# Substitutions in a minibinder against a TetR/AcrR family regulator

The starting design was a helical minibinder of 93 residues, set against a mostly helical surface of a TetR/AcrR family transcriptional regulator from Rhodobacterales.

Target sequence: MQDDTPTRDRLVTTAATLFRRQGYHATGLAEILAEAGVPKGSLYHHFPDGKAGLAMAAADWTAAFLIRIIDDAFQPAPGYREGMAHYCNKLAKLFQLTDAANTCPISALLFDGPESDAFRGHADHVFQRLIDAVAGHAQRLGLPPDEAVAQAETLLIAVEGAWTLARARRDAAVLRSLPARLLPG

Starting design: SIVEMLESLEKAIEELEEIEDDEEFFFFLHLLMNDIKYDYKKFVKKYGSNEEVDEKLEKALDIAGGKDPDKKEEAVDTLEEVYDIMKEIAENN

Folding the sequences together gives this model.
Amino acid sequence: MQDDTPTRDRLVTTAATLFRRQGYHATGLAEILAEAGVPKGSLYHHFPDGKAGLAMAAADWTAAFLIRIIDDAFQPAPGYREGMAHYCNKLAKLFQLTDAANTCPISALLFDGPESDAFRGHADHVFQRLIDAVAGHAQRLGLPPDEAVAQAETLLIAVEGAWTLARARRDAAVLRSLPARLLPG
Amino acid sequence: SIVEMLESLEKAIEELEEIEDDEEFFFFLHLLMNDIKYDYKKFVKKYGSNEEVDEKLEKALDIAGGKDPDKKEEAVDTLEEVYDIMKEIAENN
């Protein structure tokens, strides 16, 4: 990627990695700048609110990434059950790819991120975007609207719990096992 | 621990290799490269830097940025070489 065009993207992805691996409060702006290879002036040009604004952007980047995974999982699926299975398998791959910490990116920032109502509201909006993406596919695949939303929320809740348990056990299979738990029949 | 990091890296390379979609592959490669950079700092602190690993990591990062589908196999091979070198260093110290 060319340095000139994607400076903002380098800042956001670097921040997302550092926040996930070592925590928001333990990560300094100077460290992010050095790691991304970006001058301080460029940071404040893109993020006038500094580290808190960068955390919001990292959450947005993570949401967009997860929505792509949702879309890739559900779009080719013949039904909601199959799409959910594809999604859980892709999340297990993500879990495996994300390092020894194995922390869910969005939950990490919510747990150890900016302590403000603005950030909490933003994180809520990010979760709603994920729910909406799953619910949209559920409706397209034939579920009534109320059931589609309920199923999407259930899946979000289950994934968050499964990620936590997978991390404790160091075992991506916890994520792969979710479809059988959620739709046994 | 360094042993756990190497085990995670080996599994991550296996998962990356199984990704058929080009956009998904390069997205995950980029994510993995950021994590490898982080873990390699810990490795270097314990064992010192290795010029061959440094060069291969730079090559893999260039492939991640270039997003050329013809280089997917080269990226995986390069990372496997990184793993092999780091494992050998860890086993001999």

Binder helix 2 supplied most of the interface. Near its beginning, F27 lay against target F65 and R68, and F28 against target L94 and L97. Further along, binder D35 formed salt bridges with target R20 and R21, binder D39 also paired with R21, and binder Y38 rested on target L18 and R21. Helix 1 added contacts around target Q96 and L97. All structures and binding changes described here were computed by a model, not observed experimentally.

Each design was compared with its parent, the best design up to that point.

## 1. G65->Y

With G65->Y in binder helix 3, predicted binding was essentially unchanged. The glycine had made no lasting contact, whereas the tyrosine reached target R10. Elsewhere, binder E18 gained a salt bridge to target K93 and binder E15 lost contact with target Q96, so gains and losses may have balanced. The parent was retained.

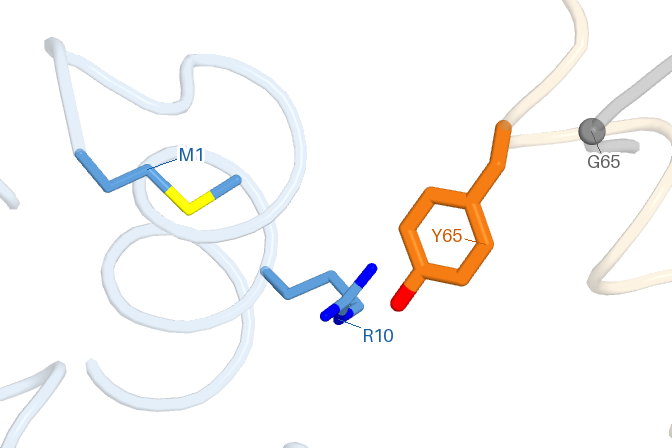
G65->Y with the old residue in gray, the new side chain in orange, and target M1 and R10 in blue. These views use one predicted model apiece and draw its polar contacts as dashes; the text goes by what most predictions agree on, which may be fewer bonds.

## 2. H30->L

The helix 2 substitution H30->L performed on a par with the parent in silico. Both histidine and leucine only grazed target T13, suggesting that added hydrophobicity alone offered little here. It was not carried forward.

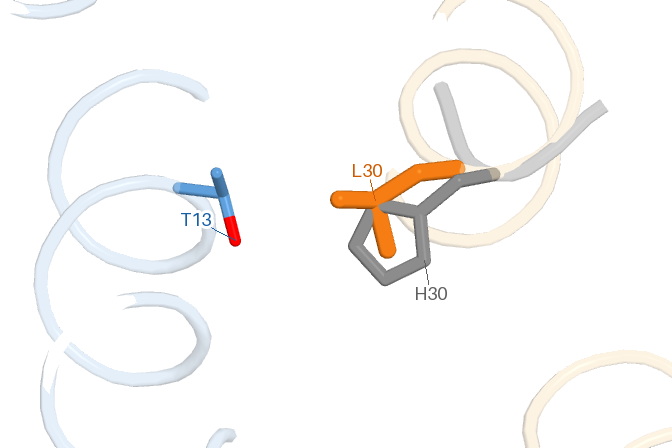
H30->L, shown with target T13.

## 3. F28->A

The design carrying F28->A in helix 2 was predicted to bind far better and became the parent. The phenylalanine had lain against target L94 and L97, while alanine only brushed target F65 and L97. Salt bridges appeared from binder E18 to target K93 and from binder D21 to target R68. The bulky ring may have held the surfaces apart, despite matching its neighbors in hydrophobicity.

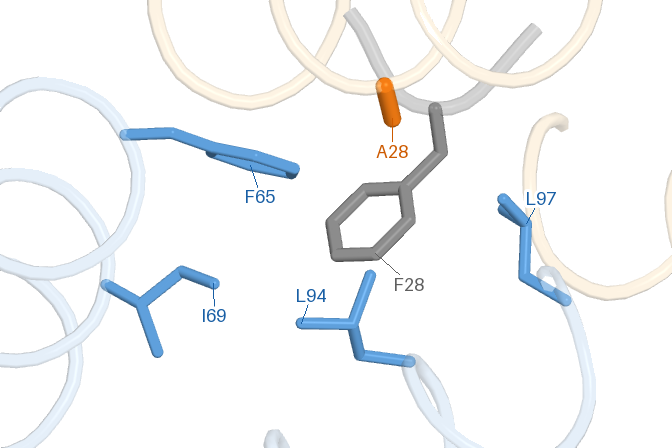
F28->A with target F65, I69, L94 and L97.

## 4. E15->D

E15->D, in helix 1, underperformed the parent by a wide margin in silico and was dropped. Glutamate had rested against target K93, but aspartate made only marginal contact with target Q96 and L97. The salt bridges from binder E18 and D21 were also lost. Because aspartate keeps the charge but is one methylene shorter, reach probably mattered.

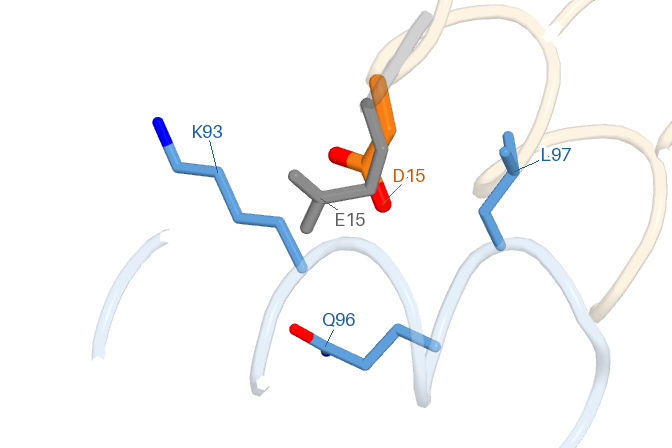
E15->D with target K93, Q96 and L97.

## 5. G65->Y

On the parent containing A28, G65->Y was predicted to bind better and was kept. Unlike glycine, the tyrosine engaged the target, lying against D9 and R10. Binder K37 no longer sat near the like-charged target R10, although binder E58 lost its salt bridge to that arginine. The contrast with design 1 suggests that the tyrosine's value depended on how the rest of the binder was seated.

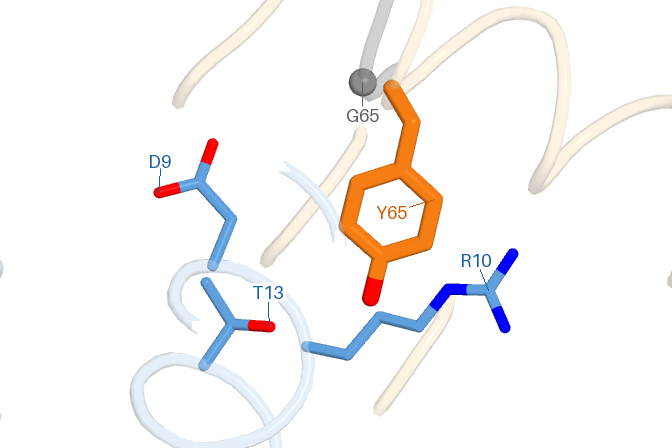
G65->Y with target D9, R10 and T13.

## 6. A12->R

Predicted binding stayed about level after A12->R in helix 1. Arginine preserved the alanine's contact with target L97 and added a hydrogen bond to that residue's backbone. The cost of ordering a long, flexible side chain may have offset the new bond. The parent remained as it was.

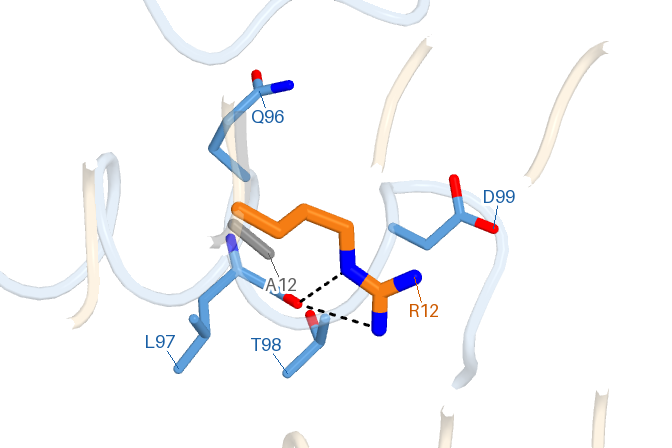
A12->R beside target Q96, L97, T98 and D99.

## 7. E15->D

Repeated on the parent containing Y65, E15->D was predicted to bind far worse and was again discarded. The glutamate's contacts with target K93 and Q96 gave way to glancing ones with Q96 and L97, and binder F27 came away from target A64 and R68. The similar result in both backgrounds supports a need for the longer side chain.

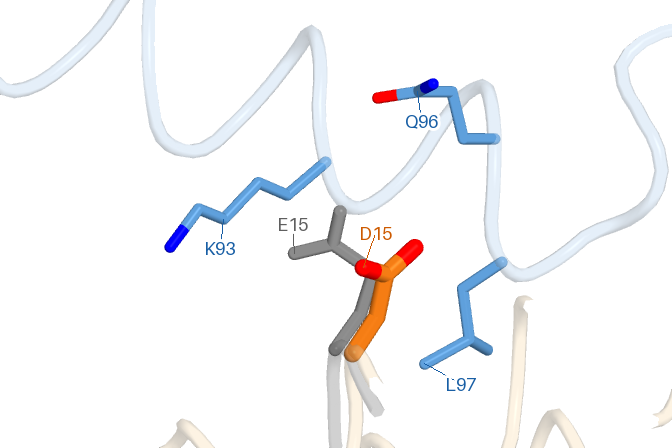
E15->D near target K93, Q96 and L97.

## 8. D35->R

The helix 2 charge reversal D35->R strongly underperformed in silico and was not kept. Aspartate had formed salt bridges with target R20 and R21. Arginine instead touched target D99 and hydrogen bonded to the backbone of target Q96. These contacts apparently could not replace an acid paired with the target's basic patch.

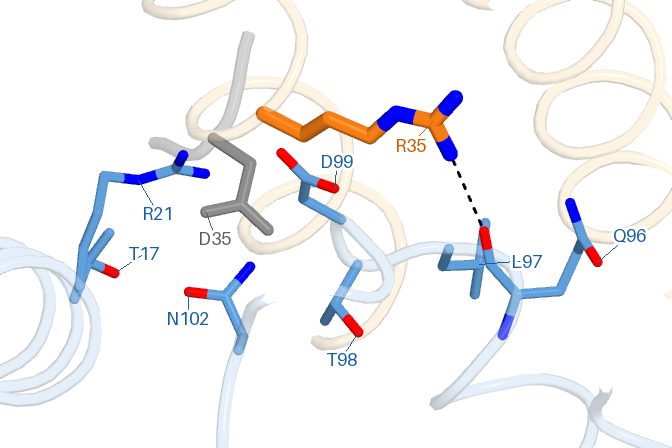
D35->R with target residues including R21, Q96 and D99.

## 9. N34->K

The model predicted far worse binding for N34->K in helix 2, so the parent stood. Asparagine had hydrogen bonded to target T13 and lain against target T17. The lysine variant could not be placed reliably, leaving no contacts to explain the result, although crowding by the longer side chain is possible.

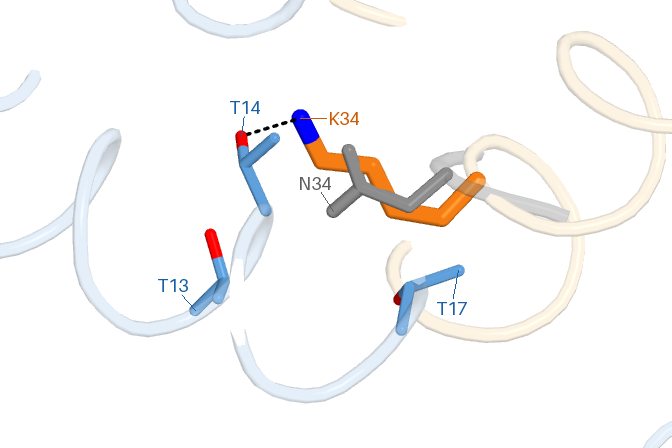
N34->K with target T13, T14 and T17.

## 10. L31->F

L31->F, also in helix 2, was predicted to bind worse and was set aside. Leucine had sat against target F65, L97 and T98. Phenylalanine left L97, kept the others and reached target R20, W61 and L94. Meanwhile, binder S8 lost its hydrogen bond to target D99, and binder A12 lost contact with target L97. The larger ring may have won its contacts at the expense of the neighboring fit.

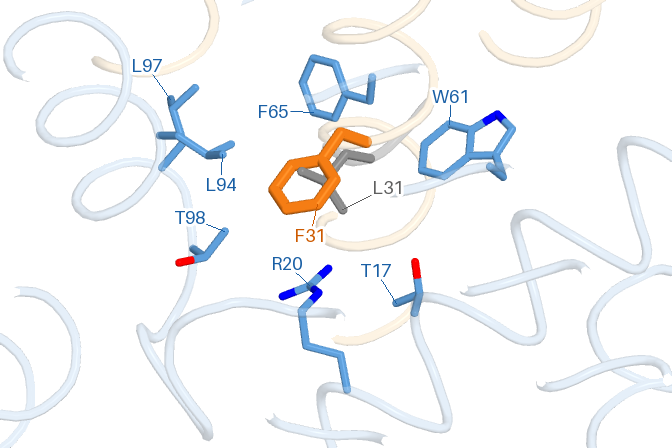
L31->F with target residues including R20, W61, F65, L94, L97 and T98.

## 11. N34->L

With N34->L, the design greatly underperformed its parent in silico and was not retained. Leucine touched target T13 and T17 but could not form the asparagine's hydrogen bond, and binder E15 and E18 both lost their contacts with target K93. Together with the lysine result, this suggests little room for added bulk beside these threonines.

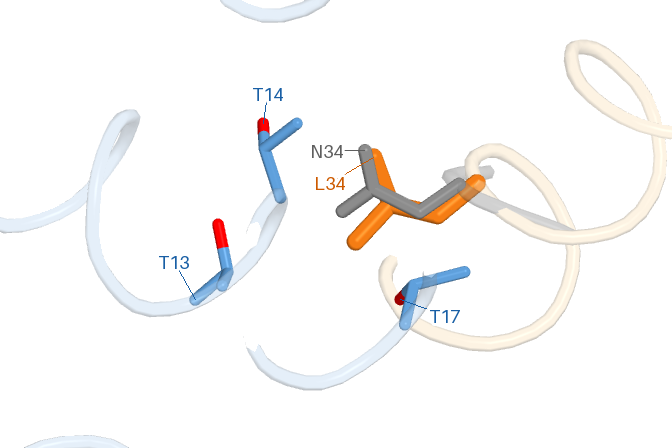
N34->L beside target T13, T14 and T17.

## 12. D39->G

Far worse binding was predicted for D39->G in helix 2, and the aspartate was kept. Its salt bridge to target R21 disappeared, with no stable contact from glycine in its place, and binder F27 lost contact with target A64 and R68. The missing charge pair is the likeliest cause, though glycine's low helix propensity could have contributed.

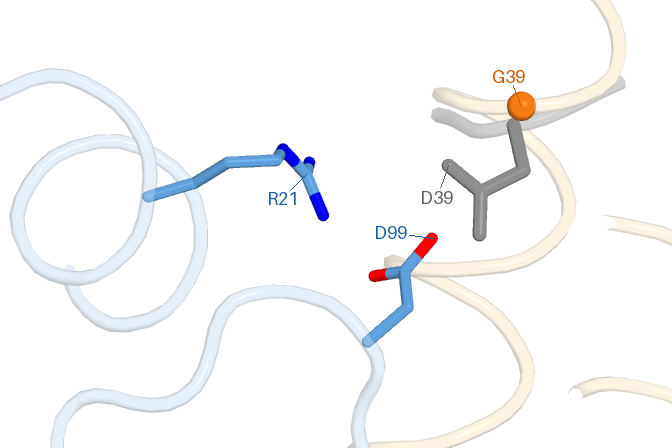
D39->G with target R21 and D99.

## 13. N34->G

N34->G outperformed the parent in silico and was carried forward. Glycine gave up the hydrogen bond to target T13 and only skimmed target T17, while binder Y65 gained a hydrogen bond to T13. Removing the side chain may have made room for that exchange. A preference for small size would fit the lysine, leucine and glycine results alike.

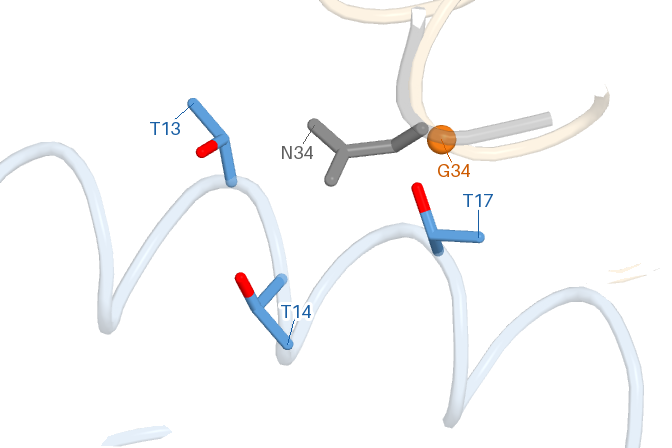
N34->G near target T13, T14 and T17.

## 14. Y38->E

The helix 2 substitution Y38->E was predicted to bind far worse and was dropped. Tyrosine had spanned target L18, R21 and Q22, with a hydrogen bond to Q22. Glutamate touched only R21, without forming a salt bridge, and binder K41 lost its pairing with target E35. This site appeared to need a broad ring with a polar tip more than another negative charge.

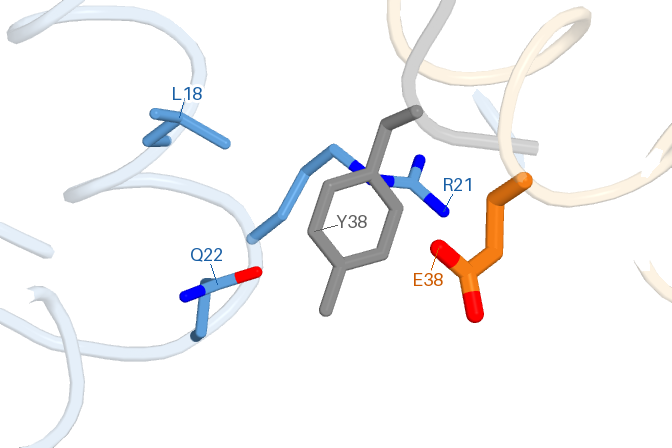
Y38->E with target L18, R21 and Q22.

## 15. H30->Q

The design with H30->Q was predicted to bind better and replaced the parent. Histidine had lain against target T13 and W61. Glutamine kept the T13 contact and hydrogen bonded to W61, plausibly because its flexible amide could accept a bond from the indole NH. Leucine, which made little difference on an earlier parent, has no such group.

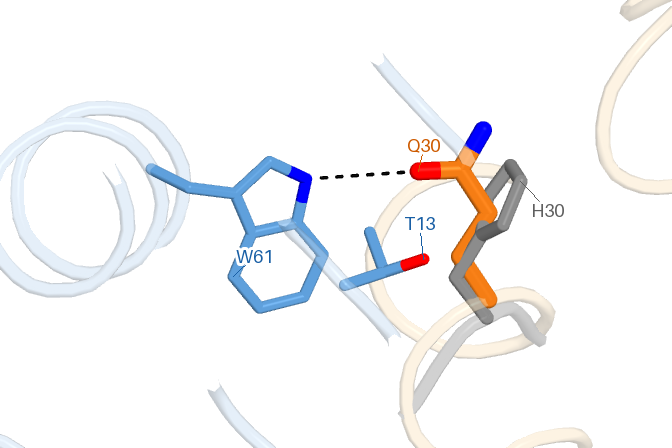
H30->Q with target T13 and W61.

## The resulting design and the target's preferences

Design 15 was the best overall. It combined F28->A + H30->Q + N34->G + G65->Y and was predicted to bind far better than the starting design, with a confidently modelled interface.

Final design: SIVEMLESLEKAIEELEEIEDDEEFFFALQLLMGDIKYDYKKFVKKYGSNEEVDEKLEKALDIAYGKDPDKKEEAVDTLEEVYDIMKEIAENN

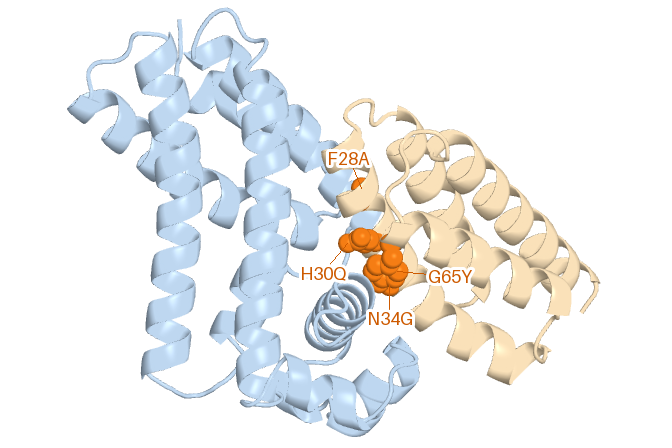
The whole final complex, with the target in pale blue, the binder in pale orange and side chains that differ from the start as orange spheres.

The predictions favored an interface carried by binder helix 2, with acids at 35 and 39 facing the target's R20/R21 patch and tyrosine at 38 over target L18, R21 and Q22. Binder L31 and F27 covered target W61 and F65, although F27 was never varied. Small residues were preferred at binder positions 28 and 34, and a hydrogen-bonding glutamine at 30. On the flanking helices, the model favored glutamate at 15, long enough to reach target K93, and, once A28 was present, tyrosine at 65 near target D9, R10 and T13.

The predictions argued against bulk at binder positions 28 and 34, phenylalanine at 31, a shorter acid at 15, glutamate at 38, and reversing or removing the charges that face the target's arginine patch.